# Side-Chain Requirements for a Minibinder Against a MarR Family Regulator

An exposed helix poses a mixed chemical problem: a binder must cover its nonpolar patches while accommodating the charged side chains between them. Here such a helix, with adjoining surface, forms the site on a MarR family winged helix-turn-helix transcriptional regulator from Actinomycetota.

Target sequence: MGEPAQDIDPQRAFAGAVHGVVLRLRRLGERRLALEPIPLSEVDVLMQVHEHPGCSVTQIAQTLTLAPSNVSTTVGQLVARGLLERRPDPADGRRHLLYSTPGAELDRARIDEAWARVITEFLEGLPADQRAAALAATEPLRRLAELRLDPPPQPCDG

Starting minibinder, 77 residues: PSFEARMRLLNLLEEAFEAAGDGDGREAGGLTVDRIRRMSKEEFWDRIQELTAEDFKQMTRDQLEAILRSYQRFARQ

Folding the sequences together gives this model.
């Protein structure tokens, strides 16, 4: 249990730090995106539409490695919750493109603003070299955020 | 723009979207969707600062969405 978990592995330490930040943000997002918690699979679909406005069920299914019928059902649930909406494709009126609703987008924006304020104040309190290093990680972290994640192995507690 | 100015905009947008975009857009501070999309960051915030809650309630959904998209684009700069 202890060999690869030693504190001297900087890549594992970085991964743990990123995971801790993600956990803090997830709780804020759940409260702001819905009055009640929604399933993680629905959050994944909602985030895809937020990052790629105008995407289709087929594109989401490919990106998340999910069956299109499951994605379609999930989209229907998110539409029923008022978190997603369908709009006709202007180039092909028989297709529907997916968008986050204004309410979902505004809740996301408020969370982002509050988090940005916290991060900005944190960064201003860092020594200059640490602040520069953190800011230099912006693009790698953005690319990390685009990485598709496999389902967690056995996360029944959370 | 200050944190307070940004939060004011988000609150005004929320209230306007809750009004279901009943406005016809004709008097929305002279802001067409095209104009909103072409504004520079400085022009955008100068104009937002001058708009009132009533101005936002007069906007169509498309105008409100264009403002939200511009906010999002400029917030990430």

The binder meets the site with its helices 1 and 5, and each variant is built on the best design so far. All structures and binding outcomes are computed rather than measured, reflecting how a prediction model rates each variant's interface.

## The two contact helices

The first variant combines F17A and Y71F. Binder Phe17 rests on target Pro102 and Leu106, while binder Tyr71 lies against target Ala109 and hydrogen-bonds to Glu113. The pair is strongly disfavored by the calculation. No reliable bound arrangement emerges, and the cost of removing a ring cannot be separated from that of removing a hydroxyl.

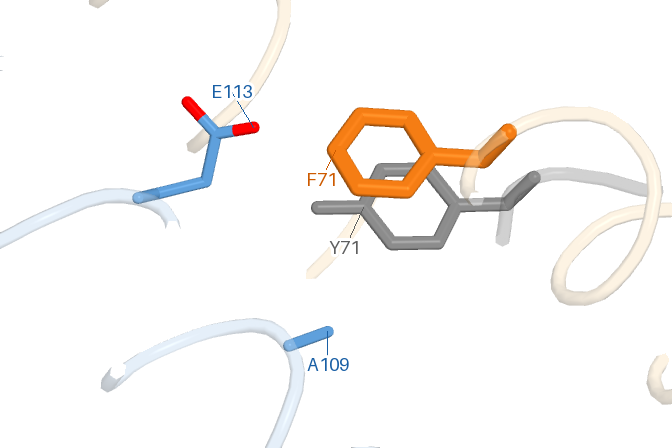
The Y71F swap beside target Ala109 and Glu113, with the old side chain gray, the new one orange and target residues blue. Here and below, any dashes link polar atoms that lie close in one sampled model; some don't hold up in repeat predictions, and the text doesn't count them.

R6M replaces a helix 1 arginine that lies along target Glu113 and forms a salt bridge with it. This swap is expected to reduce affinity. The binder's placement becomes uncertain, plausibly because methionine offers length without a complementary charge.

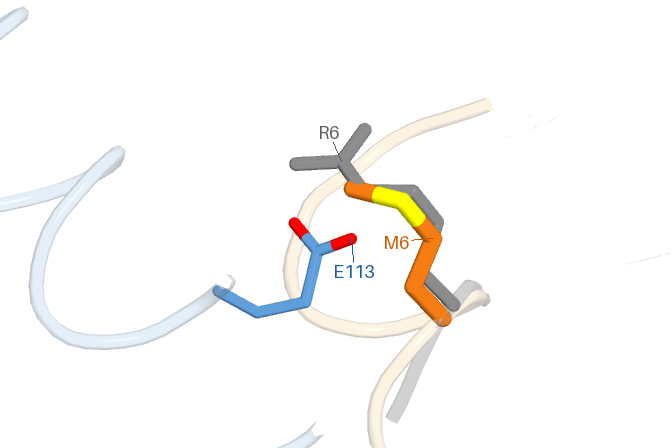
R6M is shown with target Glu113.

E4W and Y71W introduce tryptophans where binder Glu4 grazes target Arg117 and binder Tyr71 meets target Ala109 and Glu113. The modelled interaction gets much weaker, and no dependable pose is found. Either bulky indole might be difficult to accommodate.

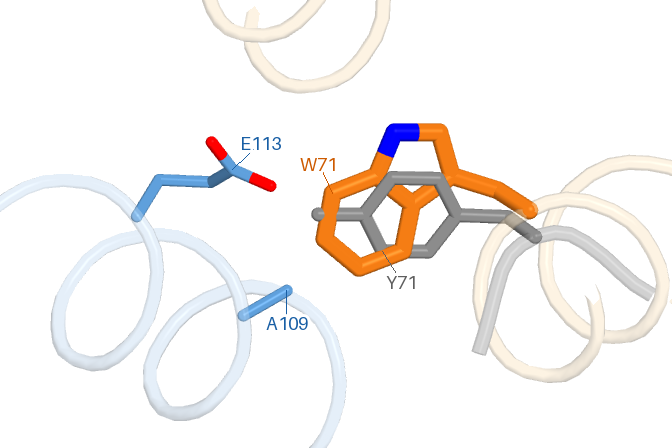
Y71W appears next to target Ala109 and Glu113.

The next variant pairs L13V with R61E. Binder Leu13 touches target Leu106, while binder Arg61 forms a salt bridge with target Glu85, leans on Pro102 and sits near the like-charged Arg87. The variant scores below the starting design and cannot be placed with confidence. Charge reversal may create repulsion with target Glu85, although the shorter valine could also contribute.

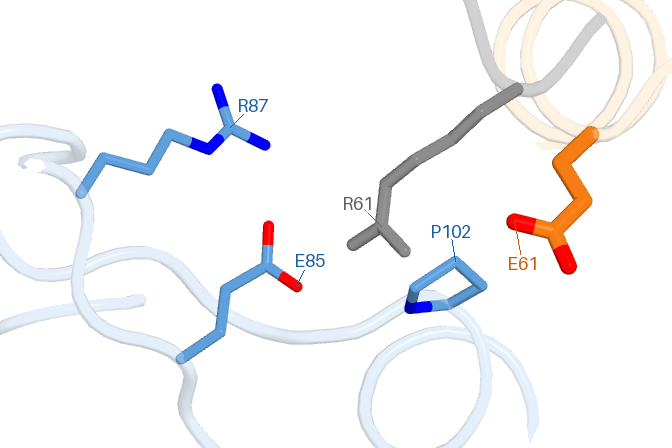
R61E is drawn among target Glu85, Arg87 and Pro102.

On its own, L13Q exchanges the leucine facing target Leu106 for a polar amide. It is predicted to destabilize the complex severely. Without a trustworthy pose the explanation is tentative, but this position seems to need leucine's nonpolar bulk.

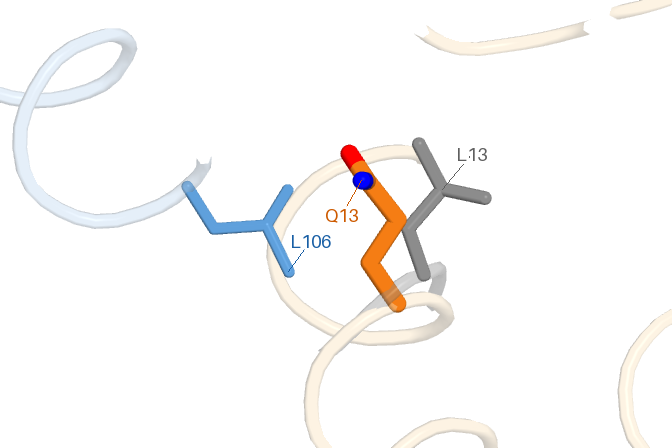
L13Q, laid onto the earlier design's pose, is shown near target Leu106.

## Around target Arg87 and Arg110

E65M replaces a helix 5 glutamate that forms a salt bridge with Arg87 on a target strand. The calculation favors the swap, and it is carried forward. Binder Met65 now lies against target Pro102 and Glu105, and binder Gln72 gains a hydrogen bond to the latter's backbone. Meanwhile binder Phe3, Met7 and Leu10 lose packing against target Glu113, Arg110 and Leu106, respectively. Covering the start of the target helix is probably worth more than an exposed ion pair.

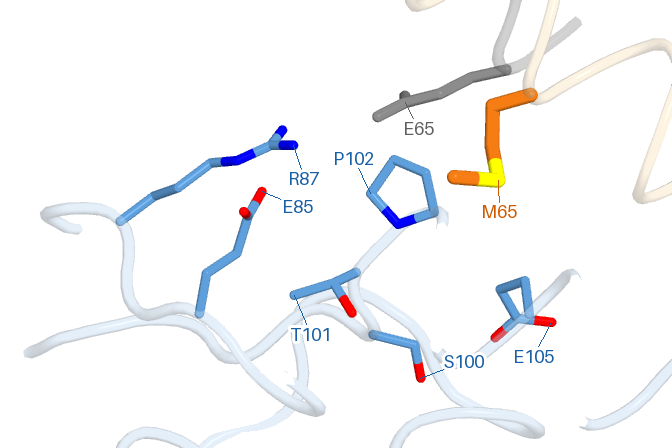
E65M is shown with target Glu85, Arg87, Pro102 and Glu105.

F3G and E14A shorten two helix 1 residues. Binder Phe3 rests on target Arg117, and binder Glu14 contacts target Leu106 while pairing with Arg110. This variant scores far below the best design so far. Binder Gly3 only brushes target Glu113, Ala14 hardly reaches its former partners, and binder Tyr71 loses packing on target Glu113. Lost contacts and glycine's poor helix propensity are both possible causes.

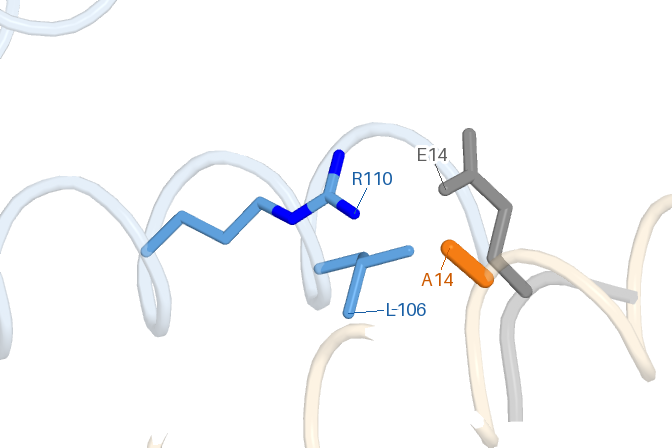
E14A appears beside target Leu106 and Arg110.

N11E and R73K alter binder Asn11, which hydrogen-bonds to target Arg110, and binder Arg73, which has no consistent target partner. Together they are expected to enhance affinity, and both are kept. The contacts do not explain why: Glu11 only skims target Arg110 and Lys73 remains unengaged. Longer-range attraction to that arginine is one possibility.

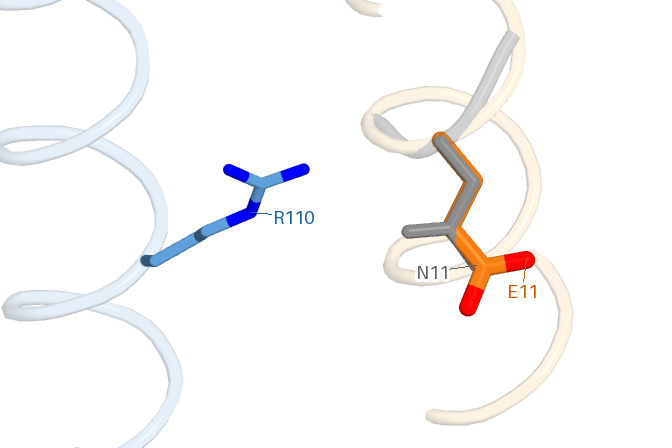
N11E is drawn with target Arg110.

## The helical face from target Pro102 to Glu113

T32S, in a binder loop with no lasting target contact, accompanies Y71F, at the tyrosine that lies on target Ala109 and Glu113 and hydrogen-bonds to the latter. The modelled interaction gets stronger, so both swaps join the best design so far. Binder Phe71 preserves the packing without the hydrogen bond. The hydroxyl thus appears dispensable here, though neither swap can be credited alone.

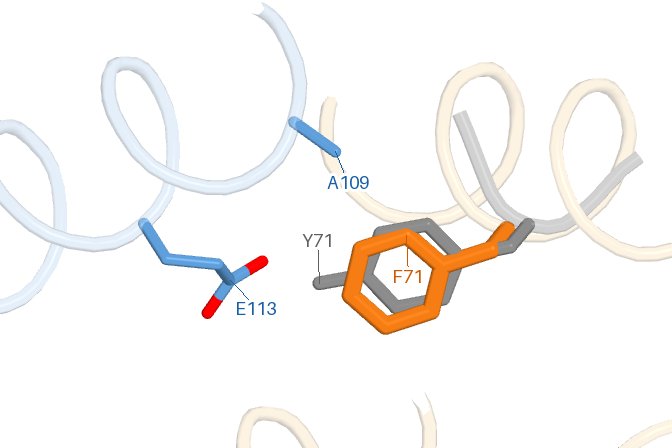
Y71F is shown against target Ala109 and Glu113.

F17I puts a branched aliphatic side chain in place of the ring on target Pro102. It is heavily disfavored by the calculation. Isoleucine still reaches the proline, but binder Arg61 loses its salt bridge to target Glu85. Aromatic faces pack well on proline, and this one may also position neighboring side chains, which would make F17A the likelier liability in the first variant.

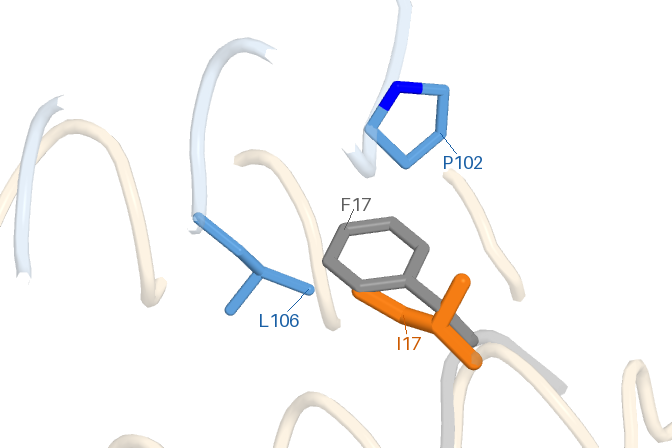
F17I appears with target Pro102 and Leu106.

L13F and L68F enlarge two binder leucines: Leu13, now only grazing target Leu106, and Leu68, seated on target Glu105 and Leu106. The combination is predicted to destabilize the complex greatly, and its geometry is left unresolved. Crowding by either ring is a reasonable guess.

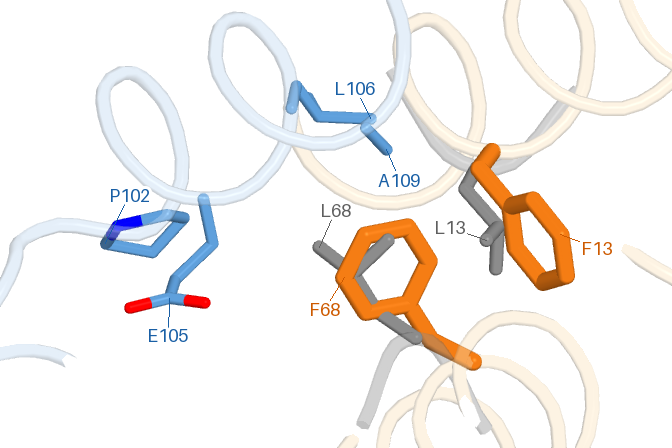
L68F and L13F are drawn with target Pro102, Glu105, Leu106 and Ala109.

Q72M replaces the glutamine that hydrogen-bonds to both the backbone and side chain of target Glu105. Predicted affinity is essentially unchanged, and glutamine stays. Methionine spreads over target His50, Glu105, Arg108 and Ala109, suggesting that packing roughly repays the lost hydrogen bonds.

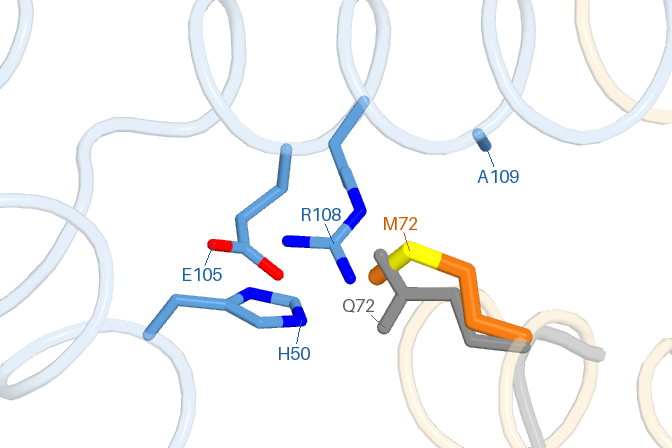
Q72M is shown among target His50, Glu105, Arg108 and Ala109.

F3Y adds a hydroxyl to the ring now touching target Ala116 and Arg117, while L68M changes the leucine on target Glu105 and Leu106. The result scores below the best design so far. Binder Tyr3 retains only the arginine contact, whereas Met68 keeps both partners. Reduced packing at position 3 or methionine's greater flexibility could be responsible.

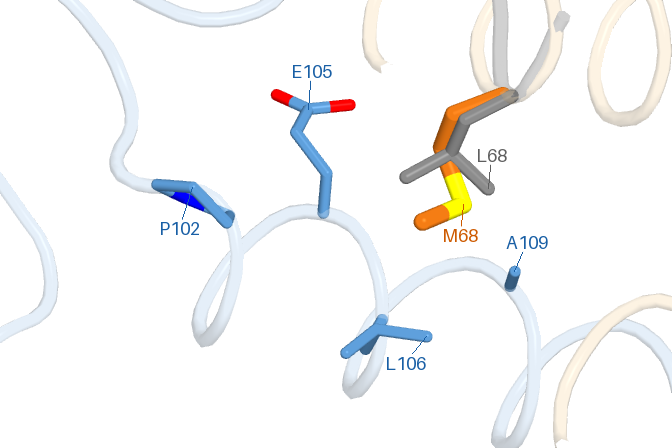
L68M appears beside target Pro102, Glu105, Leu106 and Ala109.

## Along binder helix 1

E14P substitutes proline for the glutamate that touches target Leu106 and pairs with Arg110. The modelled interaction weakens. Proline keeps the leucine contact, and binder Leu13 now packs there too, but the salt bridge is gone. That loss, perhaps compounded by helix distortion, would also fit the variant containing E14A.

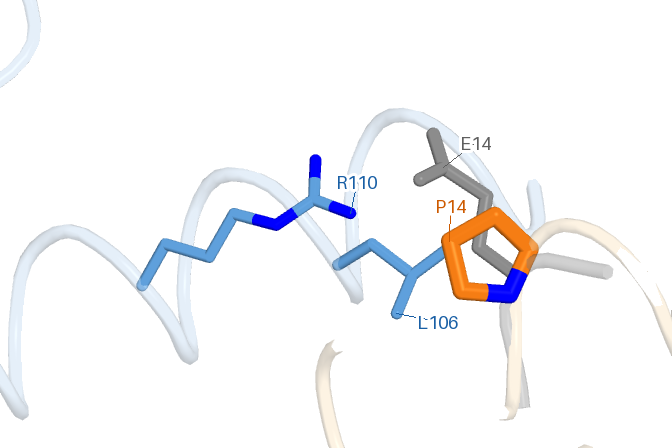
E14P is drawn with target Leu106 and Arg110.

L13A trims a side chain that is in only marginal contact with target Leu106. The swap is expected to reduce affinity. Alanine's contact is similarly faint, and binder Gln72 even gains a hydrogen bond to target His50 and packing on Ala109. Since these contacts offer no explanation, Leu13 may serve mainly to support the binder's own fold.

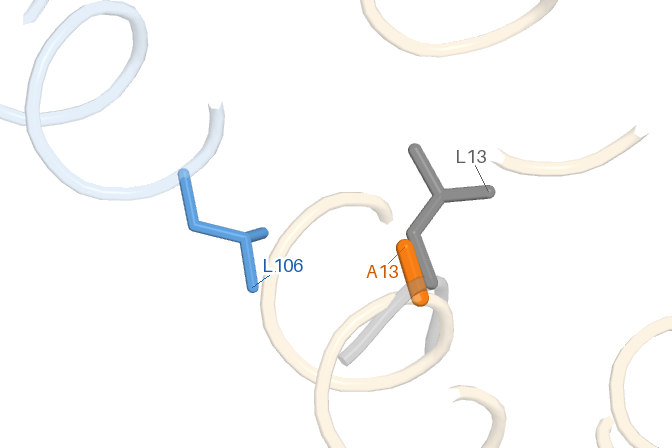
L13A is shown near target Leu106.

F3E places an acid where the ring lies on target Ala116 and Arg117. The variant scores about level with the best design so far and is not adopted. Binder Glu3 forms a salt bridge with target Arg117, while binder Leu10 loses packing on target Arg110. Charge pairing can apparently stand in for aromatic contact at this edge.

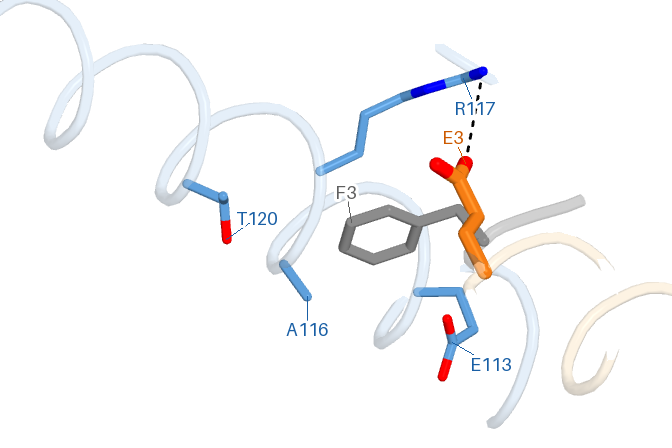
F3E appears among target Glu113, Ala116, Arg117 and Thr120.

## Partners of the target's glutamates

R6K and R69H change two binder arginines. Arg6 lies along target Glu113 in an ion pair, while Arg69 pairs with target Glu105, rests on His50 and hydrogen-bonds to that histidine's backbone. The calculation disfavors the combination. Lys6 preserves its contacts, but His69 merely grazes target Glu105. Binder Met7 also loses packing on target Glu113, and binder Gln72 its bond to the target Glu105 backbone. This pattern points toward histidine's shorter reach, without isolating it.

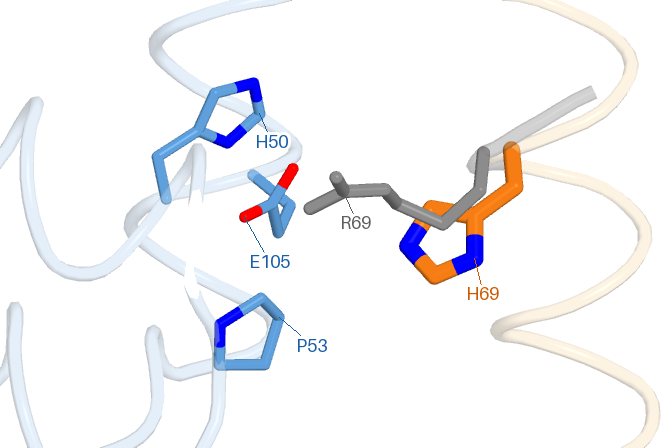
R69H is drawn with target His50, Pro53 and Glu105.

F17A and R61K alter two binder residues that contact target Pro102, with Arg61 also pairing with target Glu85 near Arg87. They are predicted to destabilize the complex. Lys61 keeps the salt bridge and packing while avoiding the like charge, but Ala17 scarcely reaches the proline. New contacts from binder Met65, Leu68 and Gln72 to target Thr101, Pro102 and Ala109, respectively, do not compensate. The missing ring is the more probable cause.

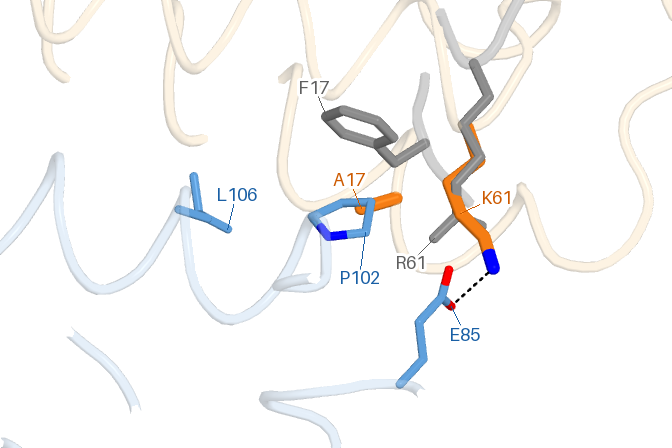
R61K and F17A are shown with target Glu85, Pro102 and Leu106.

## The complete interface

The best design overall carries N11E, T32S, E65M, Y71F and R73K. It scores far above the starting design, and its interface is predicted with confidence.

Final sequence: PSFEARMRLLELLEEAFEAAGDGDGREAGGLSVDRIRRMSKEEFWDRIQELTAEDFKQMTRDQLMAILRSFQKFARQ

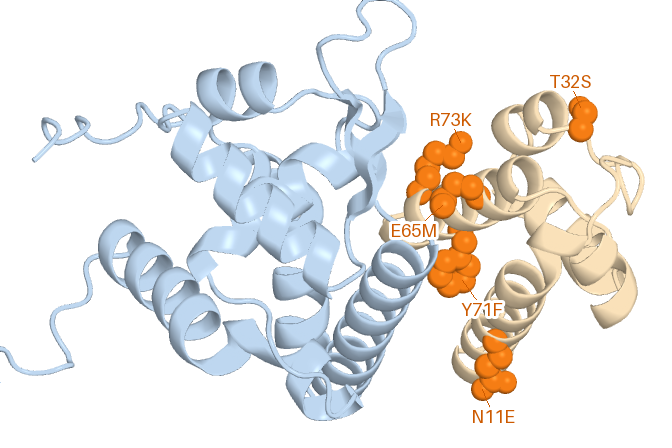
The whole final complex shows the target in pale blue and the binder in pale orange, with side chains that differ from the start as orange spheres.

The predictions favor a binder that covers the target helix with well-fitted nonpolar groups. The clearest cases are an aromatic ring at binder position 17 and methionine at 65, both on target Pro102. Binder Met7, Leu10, Leu68 and Phe71 continue this surface toward target Glu113, and leucine is preferred at binder position 13 despite little direct contact.

Around this core, the favored design pairs charges: binder Arg6, Arg61 and Arg69 with target Glu113, Glu85 and Glu105, and binder Glu4 and Glu14 with target Arg117 and Arg110. The edges are more permissive, accepting phenylalanine or glutamate at binder position 3 and glutamine or methionine at 72.

Within the binder, the predictions argue against removing the ring at 17 or the charge at 6, making 13 small or polar, and placing proline at 14. Tryptophan at 71, phenylalanine at 68, histidine at 69 and an acid at 61 also look unfavorable, although that evidence comes only from paired swaps.